Client: What is the target, and where is its site?

Consultant: It is a RidA family protein from Microvirga, possibly just one domain of it. The site is mostly loops, with small contributions from helix and strand.

Client: The target sequence is: MTIVPPPLAPPLREINPPKWPSPRGYSHAMAGTGTFVFIGGQIATDNAGRVTTLGLVPQARQALRNLRTVLAEAGGAPEHIAQMTWYVLDIDHYRATLRELGLVYREIMGRHFPAMVLVEVTGLVEPAAVVEIAATAILPPGRPLPADGPPASELNFDAQNSSRLAKEARNE

The starting minibinder is: DQEEELREIYRVVKKLYKKYKNDDDPKNRKFRERVRILYFTIKNLLESDMEVSEELFDDIVDEAAELVKED

Predicted complex (target, then binder):
């Protein structure tokens, strides 16, 4: 059985002052209504809960994958992220790897650039971690949260984009 | 063979970790952080059942060598 999530209501509204330079890789604000999902800080833990990668770029990749996993458990997708905060141990290393980090971000989050904060910190709780990423998402109104952990495709959505979903249903 | 090499690197990095973990000199902060990160990364790998990719192993070797030179 192919389980396809229903079409989503329009995503958050990006807000950038029109007379300011265009931001690159973020938005100045995101606005929306719905259910708030507060996602705790994610680090580069593997499936056993250990940090086993070395370096900012590999750890950011894994931390973003972990964030996306938690978001999916809440019934969300990257376009629902309104704000994201990065805590890094070494801001100079971050500046030196912007291009690689941009490629990693796009691989996992696509073309969605939420309101963004990135700051240096003097420590993270996990001694092997070099980056921690937190986020807040807003799910569209009328989208129920998973009650007992069903697959995301079983979520009840009020809005639909039927063309893609109908294709999968017809293939049965 | 790779595990034996990783354990040898672990012993070297552990000595650096112990040497610097209580060093409060601000000039050593970034060096101390790099040692700590590498030490716990190797420790986590040795405590796991995962195979270490050749790329990750090479990165560990390179970082350990740099830390020894900078010590």
């Amino acid at each position: 059985m192919t389980i396809v999530p229903p079409p989503l209501a329009p995503p958050l509204r990006e807000i950038n002052p029109p007379k300011w330079p265009s931001p690159r890789g973020y938005s100045h604000a995101m606005a929306g209504t719905g259910t708030f999902v507060f996602i705790g800080g994610q680090i580069a833990t593997d499936n056993a809960g250990r940090v086993t990668t070395l370096g900012l770029v590999p750890q950011a990749r894994q931390a973003l994958r972990n964030l996306r996993t938690v978001l999916a458990e809440a019934g969300g997708a990257p376009e629902h992220i309104a704000q994201m905060t990065w805590y890094v141990l070494d801001i100079d290393h971050y500046r030196a790897t912007l291009r690689e980090l941009g490629l990693v971000y796009r691989e996992i989050m696509g073309r969605h650039f939420p309101a963004m904060v990135l700051v240096e910190v003097t420590g993270l709780v996990e001694p092997a971690a070099v980056v921690e990423i937190a986020a807040t998402a807003i799910l569209p109104p009328g989208r129920p949260l998973p009650a007992d952990g069903p697959p995301a495709s079983e979520l009840n959505f009020d809005a639909q984009n039927s063309s893609r979903l109908a294709k999968e249903a017809r293939n049965e | 063979d790779q595990e034996e090499e990783l354990r040898e690197i672990y012993r070297v990095v552990k000595k650096l970790y112990k040497k610097y973990k209580n060093d409060d000199d601000p000039k050593n902060r970034k060096f101390r952080e790099r040692v700590r990160i590498l030490y716990f990364t190797i420790k986590n790998l040795l405590e796991s059942d995962m195979e270490v990719s050749e790329e990750l192993f090479d990165d560990i070797v390179d970082e350990a060598a740099e830390l020894v030179k900078e010590d």

Consultant: The binder meets the site mainly through its second helix. All structures and binding effects here, however plausible, are computed rather than measured.

Client: What about leucine in place of the binder's Ile37, with tyrosine in place of Leu45?

Consultant: Ile37 rests on the target's Val130, and Leu45 on its Thr52. The pair is predicted to be very harmful. No reliable binding arrangement emerges, so neither substitution can be blamed alone.

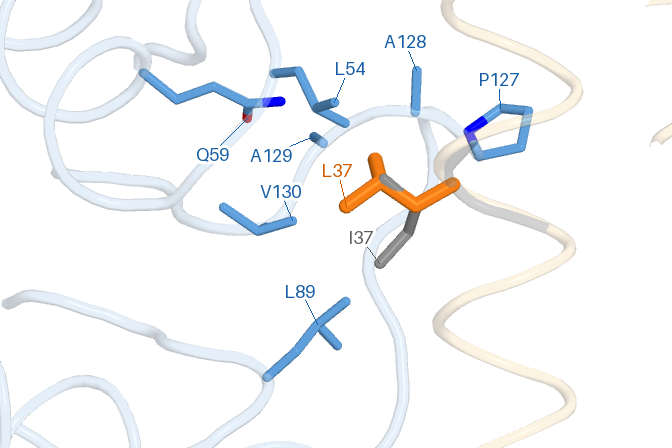
Leucine in place of Ile37, overlaid near target Val130, with old side chains gray, new ones orange and target residues blue. In every panel, a dashed line is a polar contact in that particular model; the description keeps to bonds found in a majority of the models.

Client: Tyrosine in place of Glu33?

Consultant: Glu33 only grazes target Leu89 and Thr122. Predicted binding is essentially unchanged. Tyrosine hydrogen-bonds to the Thr122 backbone, apparently without net benefit, so the starting design remains the current lead.

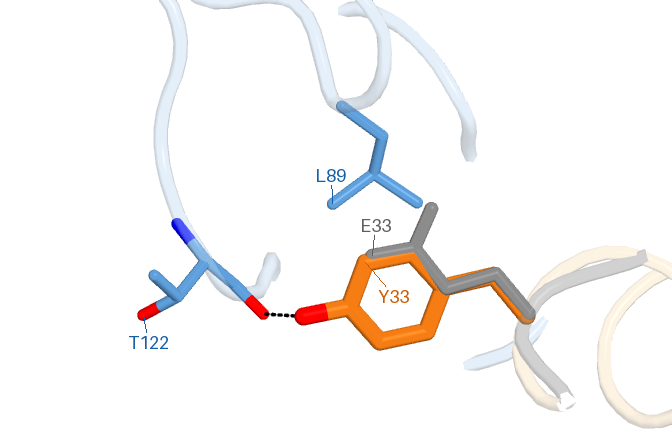
Tyrosine in place of Glu33, beside target Leu89 and Thr122.

Client: Lysine in place of Arg36?

Consultant: Arg36 lies against target Pro127 and hydrogen-bonds to its backbone. Predicted binding is greatly reduced, with no dependable placement. Lysine keeps the charge, so arginine's reach and flat guanidinium group probably matter.

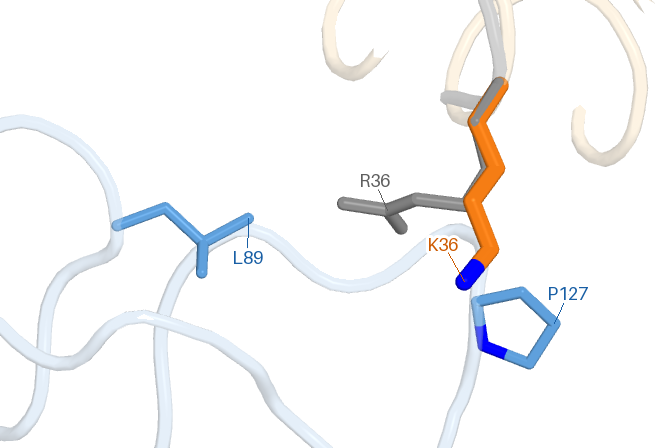
Lysine in place of Arg36, overlaid near target Leu89 and Pro127.

Client: Isoleucine in place of Arg36, phenylalanine in place of Ile37, isoleucine in place of Asn44 and tryptophan in place of Asp59?

Consultant: On the target, Arg36 meets Pro127, Ile37 meets Val130 and Asp59 skims Leu54, while Asn44 touches Arg50 and hydrogen-bonds to the Val51 backbone. This mutant is predicted to be very harmful, and its position is uncertain. Lost hydrogen bonds or added bulk could be responsible.

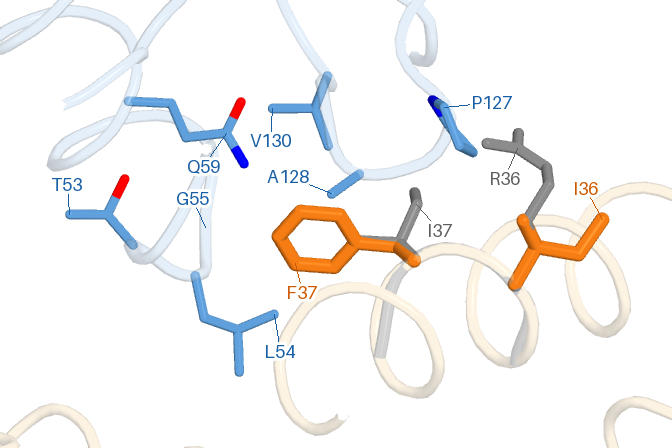
Phenylalanine in place of Ile37 and isoleucine in place of Arg36, overlaid near target Pro127 and Val130.

Client: Valine in place of Ile37?

Consultant: Ile37 sits on target Val130. Predicted binding is improved, making this the current lead. Valine keeps that contact, while binder Arg29 gains a salt bridge to target Glu120 and binder Lys30 settles against target Asp90. A smaller, still branched hydrophobic side chain may let the helix seat better.

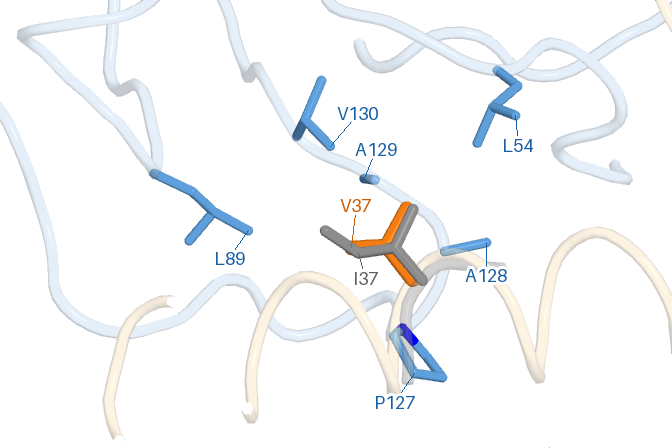
Valine in place of Ile37, near target Ala128 and Val130.

Client: Glutamine in place of Arg36, serine in place of Val37, and histidine in place of both Ser48 and Leu56?

Consultant: The first three touch target Pro127, Val130 and Arg50 respectively, and Leu56 brushes target Thr52 and Leu54. Predicted binding is sharply reduced, leaving no convincing complex. Losing the arginine and putting polar serine against Val130 are plausible causes.

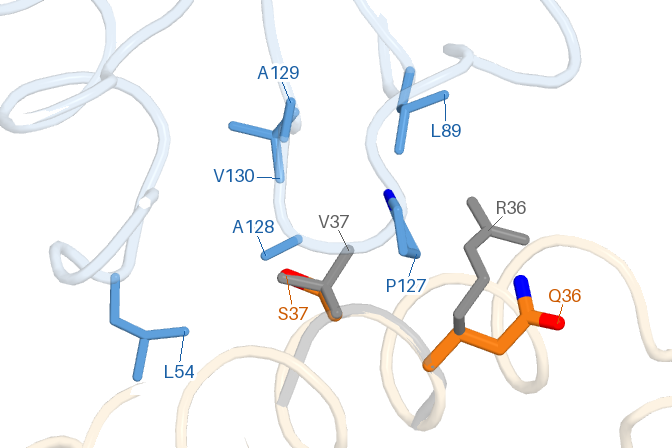
Serine in place of Val37 and glutamine in place of Arg36, overlaid near target Pro127 and Val130.

Client: Alanine in place of Glu33, with tyrosine in place of Asn44?

Consultant: Glu33 grazes target Leu89 and Thr122, and Asn44 bonds to the target's Val51 backbone. The pair is predicted to be helpful and joins Val37 in the current lead. Tyrosine hydrogen-bonds to target Glu126 and lies against it and Ala128, which Val37 now also reaches. Alanine hardly touches Leu89, but may help by favoring helix and removing a negative charge near the target's acidic residues. Either could deserve the credit.

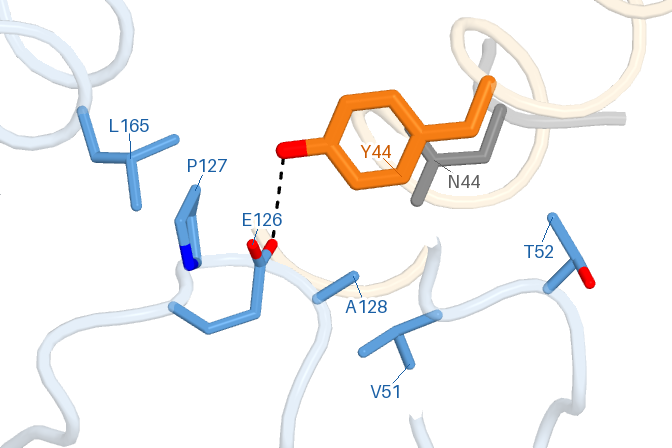
Tyrosine in place of Asn44, near target Val51, Glu126 and Ala128.

Client: Serine in place of Arg29, lysine in place of both Tyr44 and Ser48, and threonine in place of Ile60?

Consultant: Arg29 engages target Glu120 and Thr122, Tyr44 meets target Glu126 and Ala128, Ser48 touches target Arg50, and Ile60 skims target Leu54. Predicted binding is heavily reduced, without a trustworthy arrangement. Serine cannot form the salt bridge, and the lysines may repel Arg50.

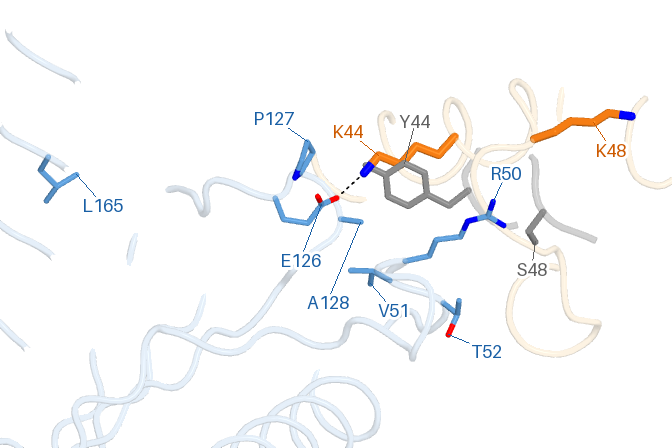
Lysine in place of Tyr44 and Ser48, near target Arg50 and Glu126.

Client: Arginine in place of Lys30, with methionine in place of Glu63?

Consultant: Lys30 forms salt bridges with target Asp90, Asp92 and Glu120, while Glu63 scarcely reaches target Leu54. The pair is predicted to be very harmful. Yet arginine keeps those bridges and methionine rests on Leu54, so the contacts don't explain the loss.

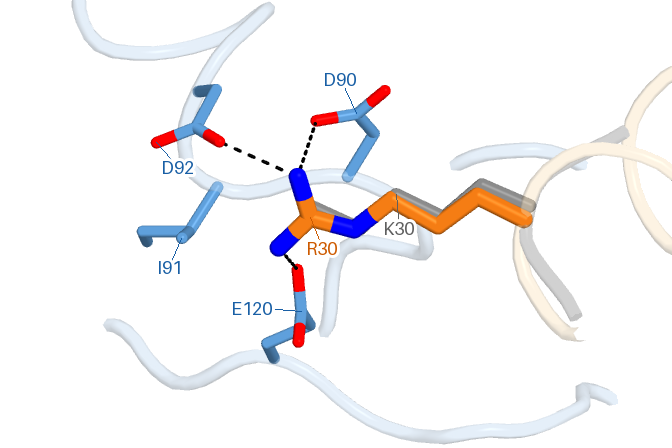
Arginine in place of Lys30, beside target Asp90, Asp92 and Glu120.

Client: Histidine in place of Leu45, with tyrosine in place of Glu63?

Consultant: Leu45 covers target Thr52, and Glu63 brushes target Leu54. Predicted binding is reduced. Tyrosine leans on Leu54, but histidine only skims target Val51 and Thr52. Weaker hydrophobic packing there, or the loss of Glu63, may be the cost.

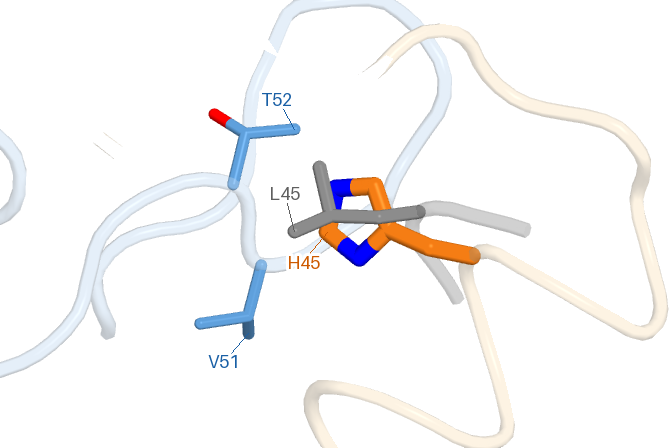
Histidine in place of Leu45, beside target Val51 and Thr52.

Client: Tryptophan in place of Lys21, with histidine in place of Arg36?

Consultant: Lys21, in the first helix, has no lasting target contact, while Arg36 lies on target Pro127. This mutant is predicted to be strongly harmful. Tryptophan finds no stable partner and histidine hardly reaches Pro127, making the shorter side chain at 36 the likelier cause.

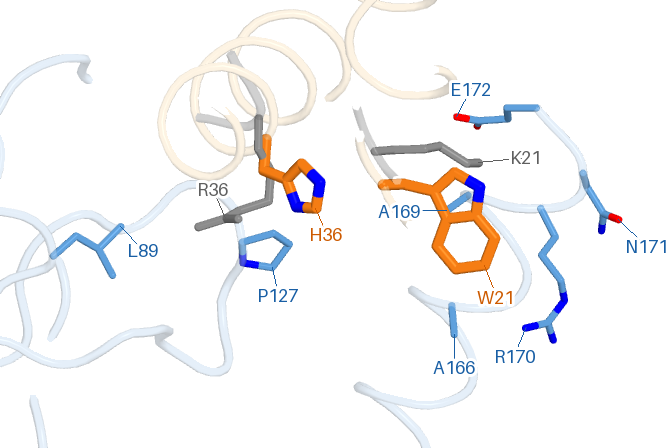
Histidine in place of Arg36 and tryptophan in place of Lys21, with target Pro127 and Arg170.

Client: Isoleucine in place of Arg36, histidine in place of Phe40, asparagine in place of Tyr44 and leucine in place of Ser48?

Consultant: On the target, Arg36 touches Pro127, Phe40 covers Pro127 and Ala128, Tyr44 meets Glu126 and Ala128, and Ser48 touches Arg50. Predicted binding is reduced. Histidine and leucine keep their predecessors' partners, asparagine returns to Arg50 and the Val51 backbone, and binder Glu47 pairs with Arg50. However, isoleucine nearly loses Pro127 and binder Thr41 leaves target Leu54, which may outweigh the gains.

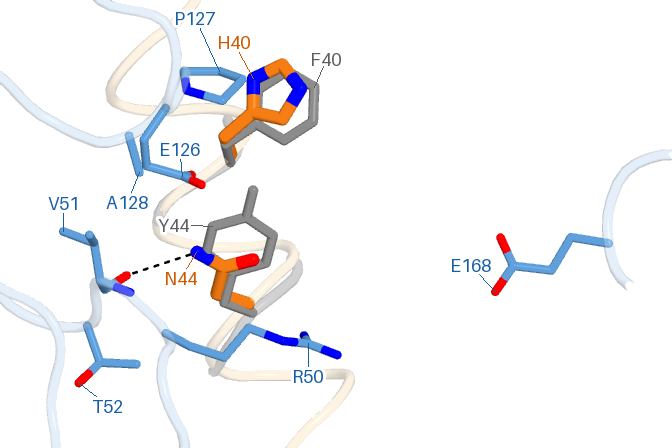
Asparagine in place of Tyr44 and histidine in place of Phe40, near target Val51, Glu126 and Pro127.

Client: Glutamate in place of Ala33, with aspartate in place of Glu63?

Consultant: Ala33 grazes target Leu89, and Glu63 target Leu54. Predicted binding is greatly reduced. The contacts stay marginal, with glutamate also brushing target Thr122, and explain little. Restored negative charge or aspartate's poorer helix formation might contribute.

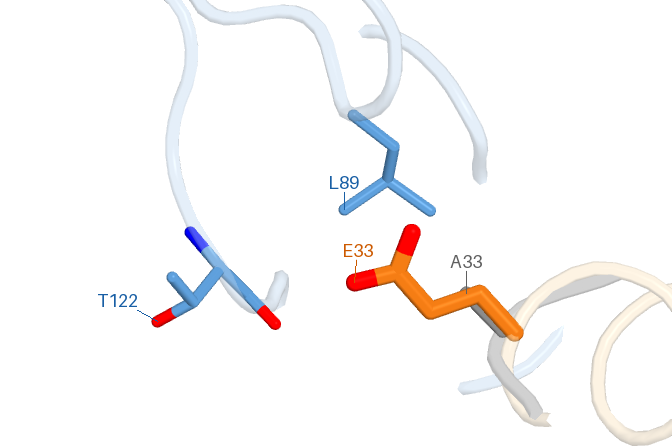
Glutamate in place of Ala33, beside target Leu89 and Thr122.

Client: Phenylalanine in place of both Arg29 and Tyr44, tryptophan in place of Phe40 and asparagine in place of Lys43?

Consultant: Arg29 meets target Glu120 and Thr122, Phe40 and Tyr44 cover the target's Glu126 to Ala128 stretch, and Lys43 has no regular partner. The set is predicted to be very harmful, and no clear placement results. It removes a salt bridge and a hydrogen-bonding hydroxyl while adding bulk, any of which could matter.

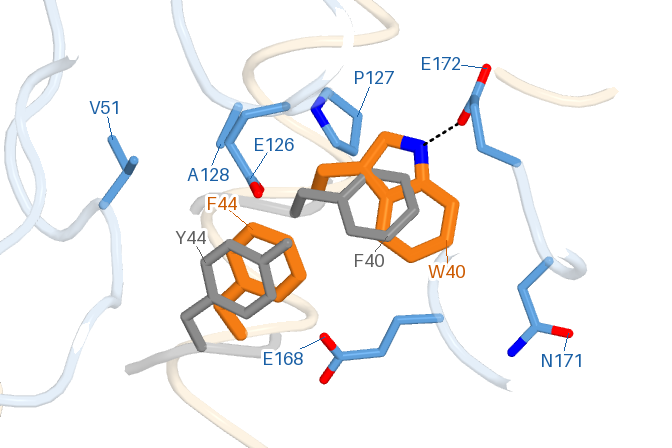
Phenylalanine in place of Tyr44 and tryptophan in place of Phe40, near target Glu126, Pro127 and Ala128.

Client: Glutamate in place of Lys14, histidine in place of Phe40, valine in place of Thr41 and asparagine in place of Tyr44?

Consultant: Lys14 makes no consistent contact. On the target, Phe40 covers Pro127 and Ala128, Thr41 touches Leu54, and Tyr44 meets Glu126 and Ala128. Predicted binding is improved, and this becomes the current lead. Glutamate stays unengaged, histidine keeps phenylalanine's partners, valine nestles against Thr52 and Ala128, and asparagine regains Arg50 and the Val51 backbone. His40 and Asn44 also appeared in a losing mutant, so retaining Arg36 and adding hydrophobic Val41 may make the difference, though nothing isolates this.

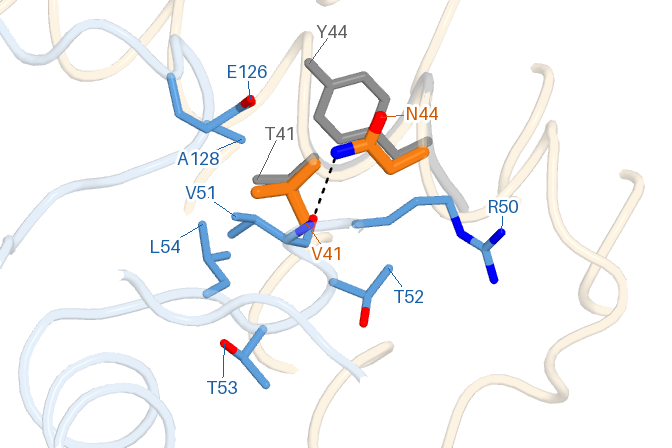
Asparagine in place of Tyr44 and valine in place of Thr41, near target Val51, Thr52 and Ala128.

Client: Which design is best overall?

Consultant: That one: DQEEELREIYRVVEKLYKKYKNDDDPKNRKFRARVRVLYHVIKNLLESDMEVSEELFDDIVDEAAELVKED

It differs from the start by Glu14, Ala33, Val37, His40 and Val41. Its predicted binding is greatly improved, and its interface is modelled with confidence.

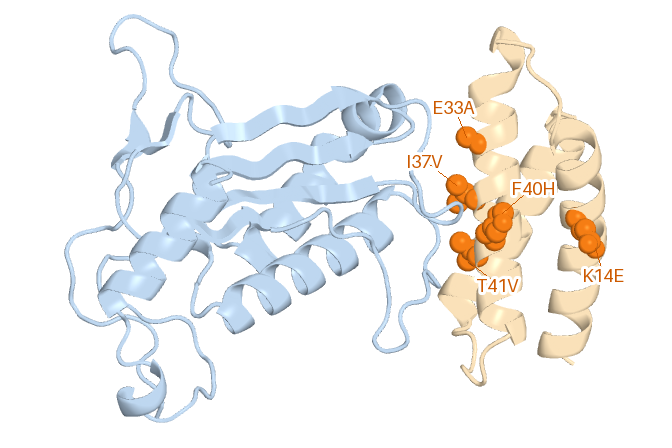
The final complex, with the target pale blue, the binder pale orange and changed side chains as orange spheres.

Client: What does this target want from a binder?

Consultant: The predictions favor a helix with Arg29 and Lys30 facing the target's acidic Asp90, Asp92 and Glu120, and Arg36 against its Pro127. Compact valines at binder positions 37 and 41 suit target Val130, Ala128 and Thr52, while binder Leu38 covers target Leu54, and binder Leu45 and Met50 cover Thr52. Position 40 accepts a phenylalanine or histidine ring over Pro127 and Ala128. Position 44 suits a hydrogen-bonding side chain, either asparagine to the Val51 backbone or tyrosine to Glu126.

The predictions argue most directly against replacing Arg36, even with lysine. Replacing Arg29, Lys30, Leu45 or Glu63, or putting a bulky or polar residue at 37, also looks unfavorable, though that evidence comes only from combined substitutions.